Interviewer: How does an antibody grip a site that mixes greasy helix faces, an exposed strand edge and positively charged side chains? The target is bacterial 50S ribosomal protein L17: MKHRNGNKKLNLPTDQRLALIKQLVRNLVSNKSIKTTSARAKQASQFAEKLITIAKNDTVVNRRHAFKLINNKEFVKLLFNIASSYKERDGGYTRIIKCGLRKGDSAEMSMLELV

The starting antibody Fv is: VH: QVQLVQSGAEVKKPGSSVKVSCKASGGIFYFFALGWVRQAPGQGLEWVGSVIPFSGTKNYARKFQGRVTITADKSSNIAYMELTSLRFEDTAVYYCARVIVEVLDPGTPYPVNLENVWGQGTTVTVSS VL: QSALTQPPSASGSPGQSVTISCTGTYNDIGGDNSFSWYQQHAGKVPKLMIFEDSQRPSGVPDRFSGSKSGNTASLTVSGLQAEDEADYYCSSADYSQNIIVFGGGTKLTVL

This is the structural model for those sequences.
């Protein structure tokens, strides 16, 4: 298992780190909740909230902006569909629930969920 | 509230195939990760497999590799489990259920538990 | 043979507490993993009672509790009631296959 990347500071090249965060956000939005390390959950939460803020107002400009950030047309359609439920909310679209330590590498684990 | 509705019971002969469907309805259009679990008469629960949305990652139990194909049609929100080369021991109730996914590295999400969104089950009977 | 070992049966009288154990038999199962517990009444779909070793989904009474020590998980049902009579399955991830595995099940009888 690749446990060494579970700390707060991701030790990957910048493009690999961004790809991981994008994967986390795609899984978060499609599954509504995912399990990951606490450090990754915090980073994915920040990116997911940025995407939801963009997607709350469904315009051509905002769809292009979301596509530029996530580069997946199918996901952008999903994102804008779910973001409509957050129109009356000003932030706080995700939550992180601590799950304890993974014994092998002691990585702190969390559930990351859409509210 | 999301509900999972499965296709009806099937009676099949040994050596044939079965394709069970699972339709998600009643909620926001989501591409949920779905797991397939079976239960033979009088027996316990057994994992068959899953396919994770967007990544396409397949998590099939070893005993079914080569015989099972799990797919999803995102436009209709229907998942399918096809099991080929049926044997008498494949007689079981087959369930689809929503899974929680763990994501640690790019390209390798996997299921960690089932949630309380289950299909009603599809009985597959393999009989001569 | 399941990779998670449960006793085949357990019993108790109404009002008592019963504990069902679940032990992983491989390092890839149970040790670093969280455990879940499912309740299944005859002819019904399974219901998640415990996840992440000790968390209860909404609607599960707090008389159901879970814990873990090493590679052994425990489900405790306190204040036993007649409707608690069911089959109980533990589960955990199997990292060698990246799948979910289940214990063989425990039939809980309320005397």
């Amino acid at each position: 298992m690749k446990h060494r990347n579970g700390n707060k500071k991701l030790n990957l090249p910048t493009d690999q780190r961004l790809a991981l965060i994008k994967q986390l956000v795609r899984n978060l939005v499609s599954n509504k909740s995912i399990k990951t390390t606490s450090a990754r959950a915090k980073q994915a939460s920040q990116f997911a909230e940025k995407l939801i803020t963009i997607a709350k107002n469904d315009t051509v400009v905002n769809r292009r902006h979301a596509f530029k950030l996530i580069n997946n047309k199918e996901f952008v359609k999903l994102l804008f569909n779910i973001a409509s439920s957050y129109k009356e909310r000003d932030g706080g679209y995700t939550r992180i629930i601590k799950c304890g330590l993974r014994k092998g590498d002691s990585a702190e684990m969390s559930m990351l969920e859409l509210v | 509230q999301v509900q999972l509705v499965q296709s009806g019971a099937e009676v099949k002969k040994p050596g044939s195939s079965v394709k069970v469907s699972c339709k998600a309805s009643g909620g926001i259009f989501y591409f949920f990760a779905l797991g397939w679990v079976r239960q033979a008469p009088g027996q316990g629960l057994e994992w068959v497999g899953s396919v994770i949305p967007f990544s396409g990652t397949k998590n099939y139990a070893r005993k079914f590799q080569g015989r099972v194909t799990i797919t999803a049609d995102k436009s209709s929100n229907i998942a399918y489990m096809e099991l080929t080369s049926l044997r008498f021991e494949d007689t079981a109730v087959y369930y689809c259920a929503r899974v929680i996914v763990e994501v640690l590295d790019p390209g390798t999400p996997y299921p960690v538990n089932l949630e309380n969104v289950w299909g009603q089950g599809t009985t597959v009977t393999v009989s001569s | 043979q399941s990779a998670l070992t449960q006793p085949p049966s357990a019993s108790g009288s109404p009002g008592q507490s019963v504990t069902i154990s679940c032990t992983g038999t491989y390092n890839d199962i149970g040790g670093d993993n969280s455990f879940s517990w499912y309740q299944q009444h005859a002819g019904k779909v399974p219901k998640l009672m415990i996840f992440e070793d000790s968390q209860r989904p909404s609607g599960v009474p707090d008389r159901f509790s879970g814990s873990k020590s090493g590679n052994t998980a425990s489900l405790t049902v306190s204040g036993l009631q007649a409707e608690d009579e069911a089959d109980y399955y533990c589960s955990s991830a199997d990292y060698s296959q990246n799948i979910i595995v289940f214990g063989g099940g425990t039939k809980l009888t309320v005397l």

Designer: It has to reconcile hydrophobic packing with hydrogen bonding and charge. All structures and outcomes here are model predictions, not experimental measurements. Numbering runs sequentially along each chain; antibody residues are marked heavy or light, and unmarked residues are the target's.

Interviewer: What does heavy R98I do in CDR-H3?

Designer: It is predicted to bind worse. The arginine hydrogen-bonds to the backbone of target Asn31, which an isoleucine side chain cannot do. That may be why this candidate has no reliable placement.

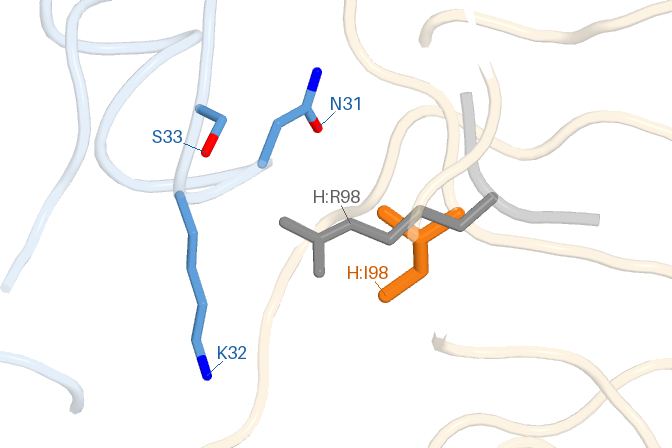
Heavy R98I is shown with the old side chain gray, the new one orange, and target Asn31, Lys32 and Ser33 blue. These views use one predicted model apiece and draw its polar contacts as dashes; the text counts only contacts that most of the models share.

Interviewer: And heavy E102D, in the same loop?

Designer: Computed binding goes down. Glutamate forms salt bridges with target Lys35 and Arg102, whereas the aspartate complex is uncertain. Since the charge is unchanged, reach probably matters.

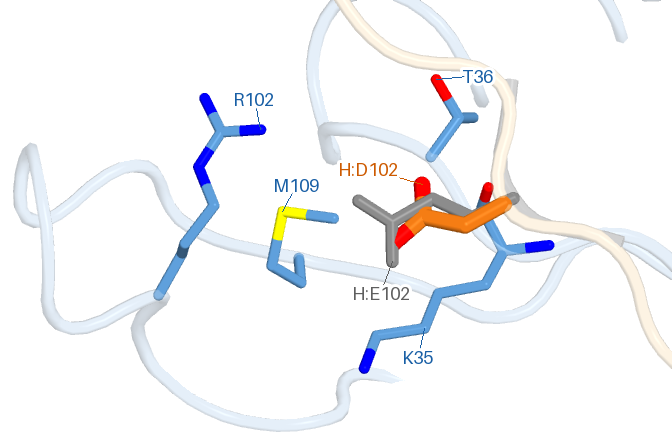
Heavy E102D appears with target Lys35, Thr36, Arg102 and Met109.

Interviewer: What about heavy Y30A in CDR-H1 with heavy R98E?

Designer: This is expected to be a weaker binder. It removes a ring resting on Lys32 and reverses the charge of the side chain bonded to Asn31. No dependable pose emerges, and the effects cannot be separated.

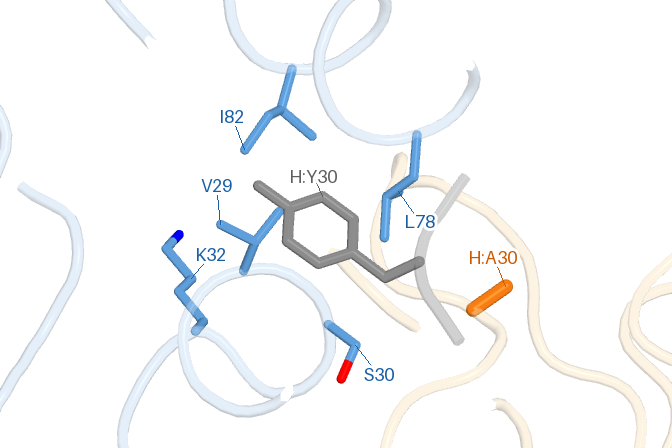
Heavy Y30A is laid onto the earlier pose, near target Lys32, Leu78 and Ile82.

Interviewer: Suppose heavy V101G comes with light S34L, in CDR-L1?

Designer: The pair is predicted to bind worse, with no clear docking position. Both original residues hydrogen-bond to Lys35, the valine through its backbone. Glycine may loosen the loop, and leucine lacks serine's hydroxyl.

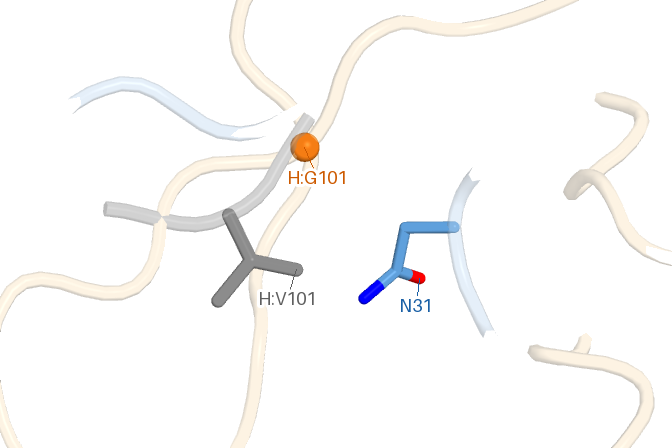
Heavy V101G is drawn with target Asn31.

Interviewer: How do heavy V103I and P109I fare in CDR-H3?

Designer: Computed binding goes up sharply, making this the running best. Heavy Ile103 keeps valine's backbone bonds to Lys35 and Thr36 and its packing against Leu24 and Asn27, though not Gln23. Heavy Ile109, like the proline, only grazes Gln23 and Asn27. Heavy Glu102 now meets Met109, and light Glu52 meets Met111. The loop may seat better, but neither replacement can take sole credit.

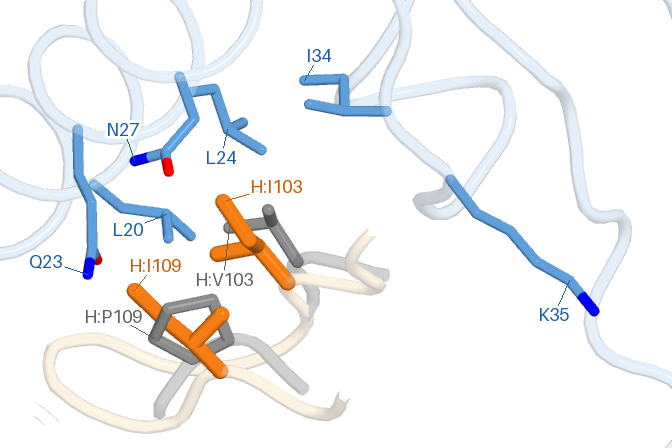
Heavy V103I and P109I appear with target Gln23, Leu24, Asn27 and Lys35.

Interviewer: On that background, what about heavy I28V in CDR-H1?

Designer: Predicted binding is about the same, so isoleucine stays. The smaller side chain leaves Asn81 and Ile82 for Leu78, plausibly an even trade of packing.

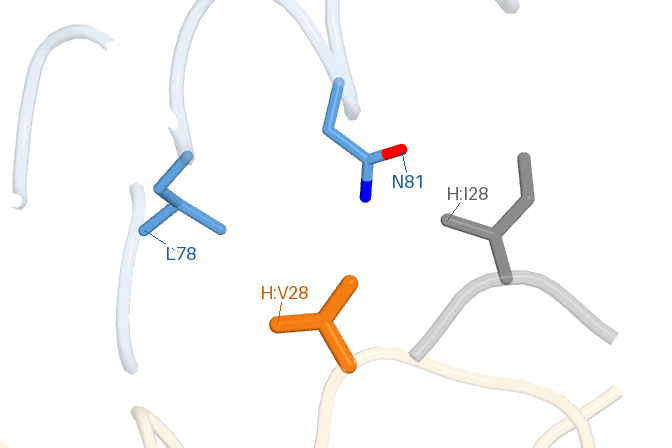
Heavy I28V is shown near target Leu78 and Asn81, with the old binder laid onto the new pose.

Interviewer: And heavy Y30E?

Designer: It is predicted to bind better and is carried forward. Neither the tyrosine in the running best nor the glutamate holds a lasting target contact, so direct contacts do not explain it. The antibody shifts, however: the backbone of heavy Phe31 bonds to Asn31, and heavy Phe54 settles against Gln23 and Asn27.

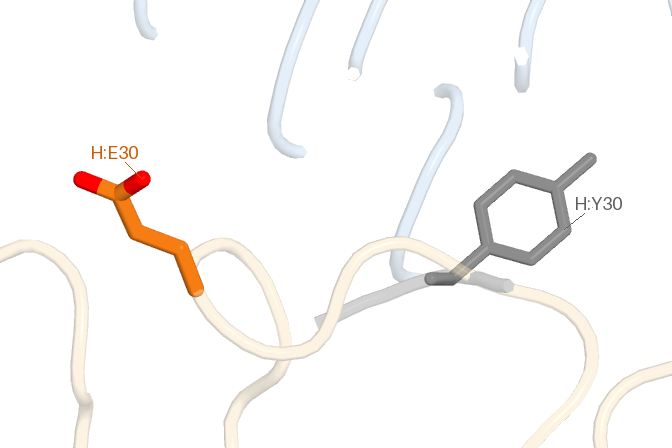
Heavy Y30E is shown with the old binder laid onto the new pose and no target residue close enough to draw.

Interviewer: What happens with heavy F32W and R98W?

Designer: Computed binding goes down. Heavy Trp32 skims Ser30 and Asn31 as phenylalanine does. Heavy Trp98 lies against both and hydrogen-bonds to Asn31, but arginine's bond to the Ser30 backbone is gone. Aromatic bulk may be a poor substitute at this polar patch.

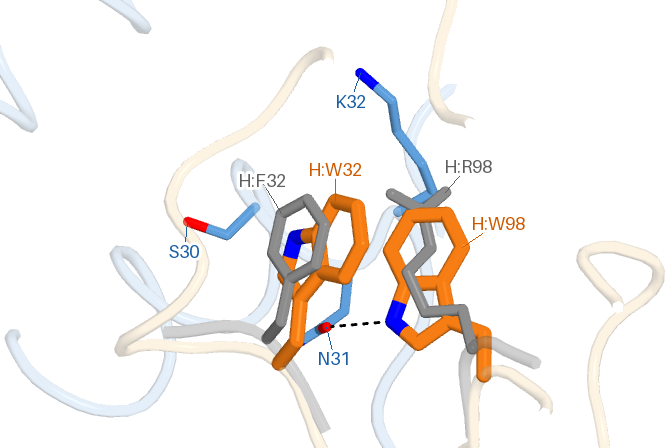
Heavy R98W and F32W appear beside target Ser30, Asn31 and Lys32.

Interviewer: How about heavy F54I in CDR-H2 with heavy I103L?

Designer: That candidate is expected to be a much weaker binder, and it cannot be placed reliably. It removes the ring lying against Gln23 and Asn27 and moves the branch point of the side chain against Leu24. Both positions stay hydrophobic, so shape probably matters at one or both.

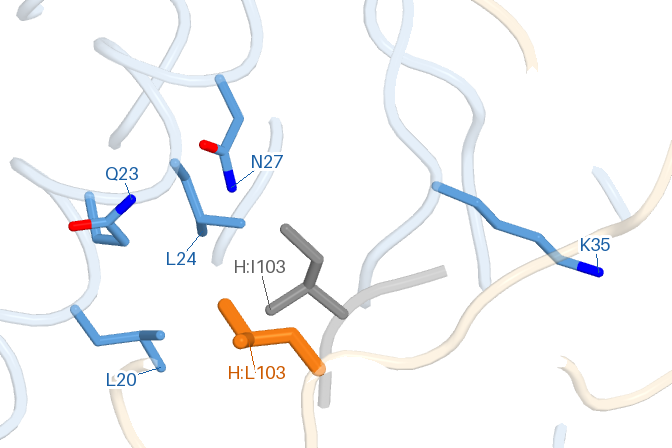
Heavy I103L is drawn with target Leu20, Gln23, Leu24, Asn27 and Lys35.

Interviewer: What does heavy I28T do?

Designer: It is predicted to bind worse. Isoleucine now nestles against Glu74, Phe75 and Leu78, while threonine keeps no stable contact. Its hydroxyl likely suits this largely greasy helix face poorly.

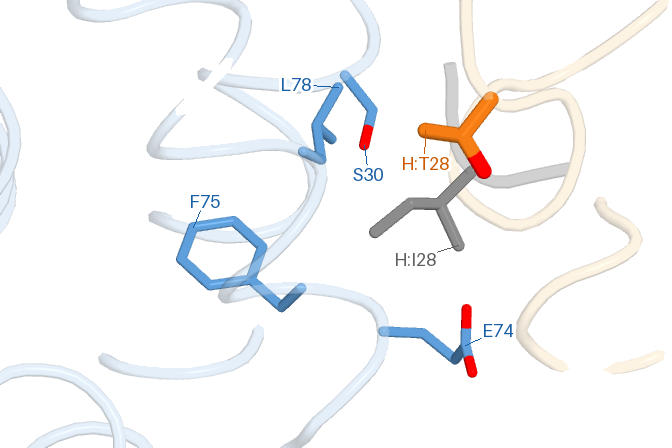
Heavy I28T appears with target Glu74, Phe75 and Leu78.

Interviewer: And heavy I28V together with light D32N in CDR-L1?

Designer: Computed binding goes up, and both join the running best. Valine retains Glu74 and Leu78 but lets go of Phe75. Light Asp32 only brushes Lys103, and its replacement has no persistent partner, yet neighbouring light Asn33 gains hydrogen bonds to Lys35 and the Cys99 backbone. The light chain may be responsible, but valine's neutral result comes from an earlier pose, so credit stays uncertain.

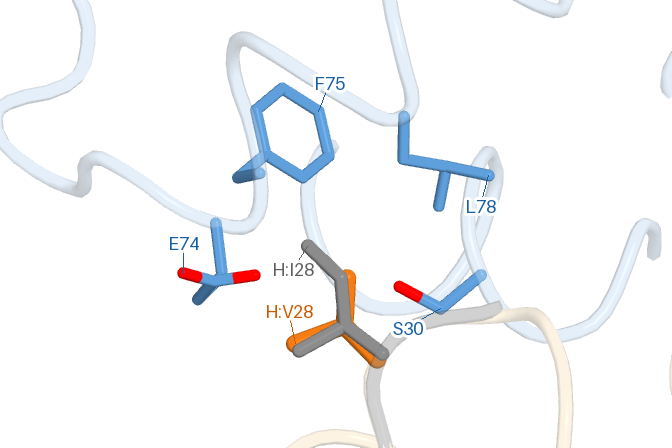
Heavy I28V is shown beside target Glu74, Phe75 and Leu78.

Interviewer: What about heavy V101Q?

Designer: Expect a weaker binder. The backbone pairing with Lys35 survives, and light Asn32 gains a bond to the Leu101 backbone. However, light Asn33 and light Ser34 lose their bonds to Lys35, and the former also releases Cys99, suggesting an indirect cost.

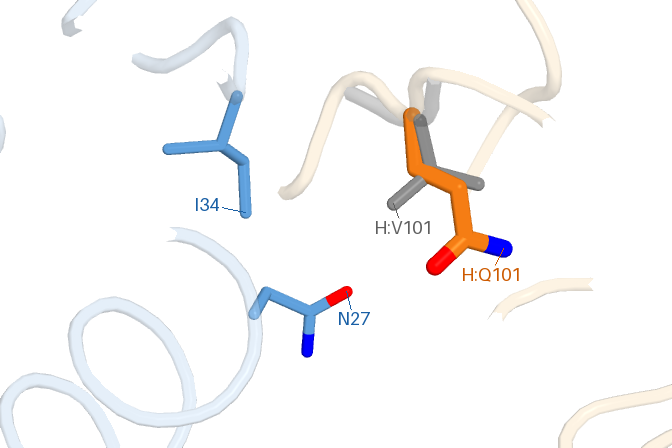
Heavy V101Q is drawn with target Asn27 and Ile34.

Interviewer: And heavy V101Q with heavy V112I, also in CDR-H3?

Designer: Together they are predicted to bind better, and both are kept. Heavy Ile112 presses against Lys35, which valine hardly reaches. Glutamine keeps the backbone pairing, and light Asn33 again loses its bonds. Since glutamine alone lowers computed binding, the gain points to isoleucine, perhaps through its extra carbon covering the lysine's hydrocarbon stem.

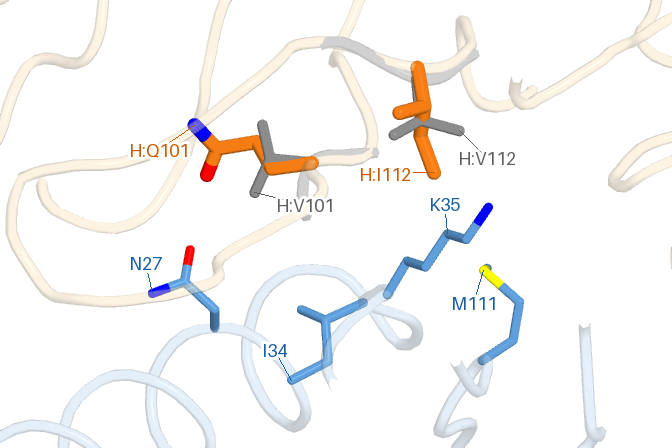
Heavy V101Q and V112I appear with target Asn27, Ile34, Lys35 and Met111.

Interviewer: What comes of heavy I52V in CDR-H2?

Designer: Computed binding is essentially unchanged, and the running best stands. Neither side chain consistently touches the target, so there is probably little to gain or lose.

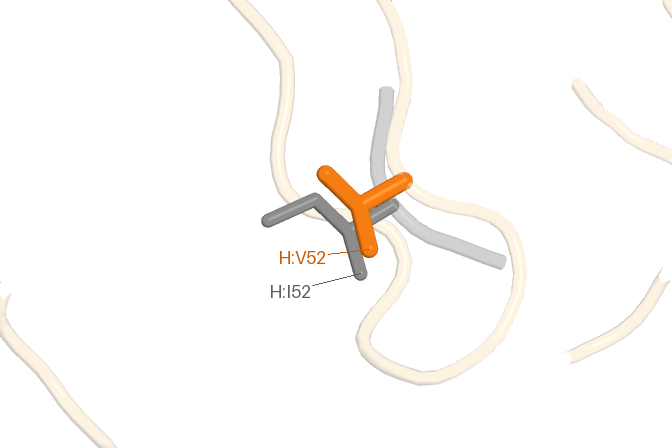
Heavy I52V is shown with no target residue near enough to draw.

Interviewer: How do heavy E102W and L104M fare in CDR-H3?

Designer: They are predicted to bind far worse, with no trustworthy pose. Tryptophan cannot replace glutamate's salt bridges to Lys35 and Arg102, and both original residues lean on Met109. Losing the charge pairing is a likely cause, though methionine may contribute.

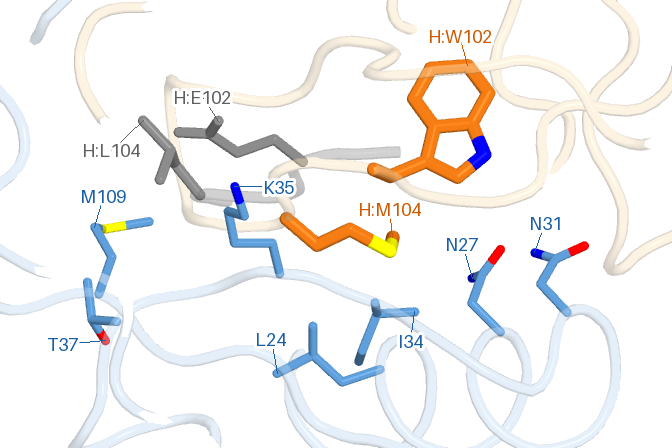
Heavy L104M and E102W appear with target residues including Lys35, Thr37 and Met109.

Interviewer: What about heavy F31T and F32I in CDR-H1?

Designer: Computed binding goes down. Heavy Phe31 sits against Arg26, Asn72 and Phe75, whereas threonine meets Val29 in a shifted pose. Heavy position 32 stays marginal. Heavy Val28 trades Glu74 and Leu78 for Ile82, and heavy Arg98 loses its Ser30 bond, so the rings may help hold the antibody in register.

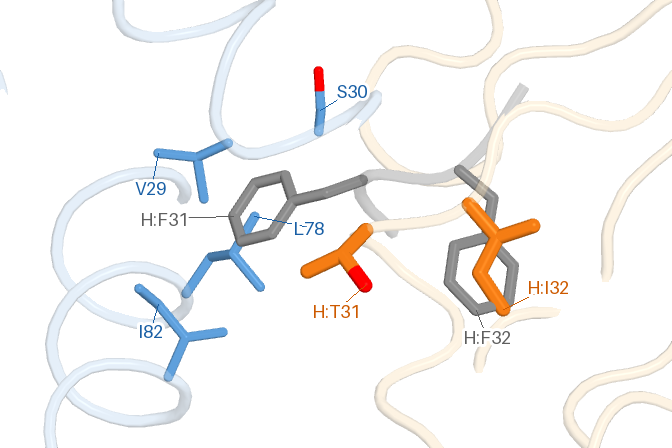
Heavy F31T and F32I are shown near target Val29, Ser30, Leu78 and Ile82, with the old binder laid onto the new pose.

Interviewer: And heavy F31A with heavy E115T in CDR-H3?

Designer: This candidate is expected to be a weaker binder. Alanine keeps the backbone bond to Asn31 and touches Arg26 and Asn27, but misses Asn72 and Phe75. Threonine gives up only a glancing contact with Asn31. The missing ring is the likelier cause, though it is not isolated.

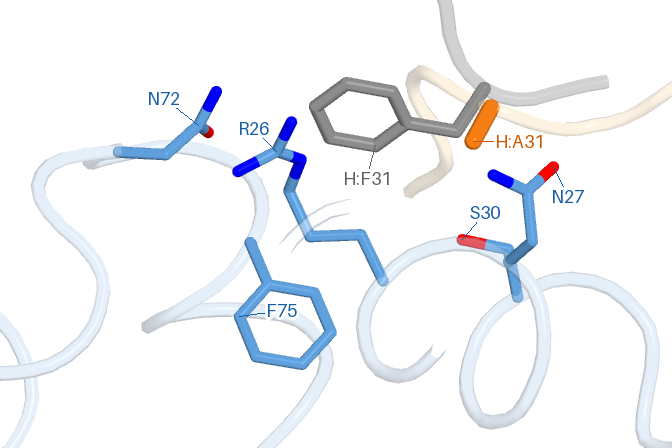
Heavy F31A is drawn with target Arg26, Asn27, Asn72 and Phe75.

Interviewer: Which design is best overall?

Designer: The one carrying heavy I28V, Y30E, V101Q, V103I, P109I and V112I with light D32N. It is predicted to bind far better than the start, with a confidently modelled interface. Its sequence is: VH: QVQLVQSGAEVKKPGSSVKVSCKASGGVFEFFALGWVRQAPGQGLEWVGSVIPFSGTKNYARKFQGRVTITADKSSNIAYMELTSLRFEDTAVYYCARVIQEILDPGTIYPINLENVWGQGTTVTVSS VL: QSALTQPPSASGSPGQSVTISCTGTYNDIGGNNSFSWYQQHAGKVPKLMIFEDSQRPSGVPDRFSGSKSGNTASLTVSGLQAEDEADYYCSSADYSQNIIVFGGGTKLTVL

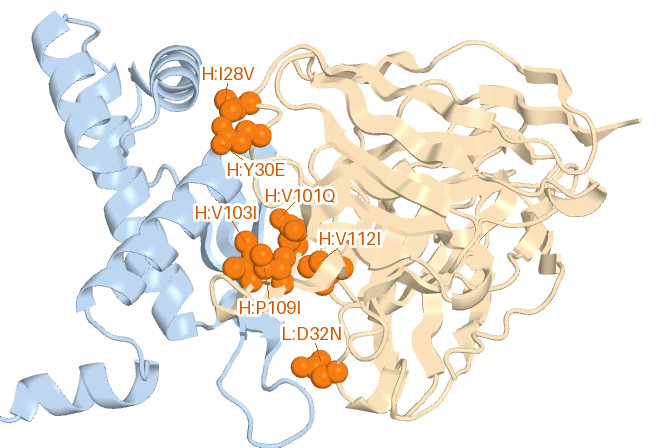
The whole final complex shows the target pale blue, the binder pale orange, and side chains that differ from the start as orange spheres.

Interviewer: So what does this target want from a binder?

Designer: The predictions favor an interface built around target Lys35. Heavy positions 101 and 103 pair with its backbone, heavy Ile112 packs against it, and heavy Glu102 and light Glu52 meet its charge. Heavy position 102 appears to need a full-length glutamate, which also reaches Arg102. Nearby, light Asn32 bonds to the backbone of Cys99 and Leu101.

On the helices, they favor heavy Ile103 against Leu24 and Asn27, an aromatic ring at heavy 31 against Arg26 and Phe75, a branched hydrophobic side chain at heavy 28 against Leu78, and heavy Arg98 donating a hydrogen bond to the Ser30 backbone. They argue against shortening the acid at heavy 102, replacing that arginine, or making heavy 28 polar. With less certainty, because the replacements come in pairs, they also discourage glycine at heavy 101, leucine at heavy 103, and removing the rings at heavy 31 and 54.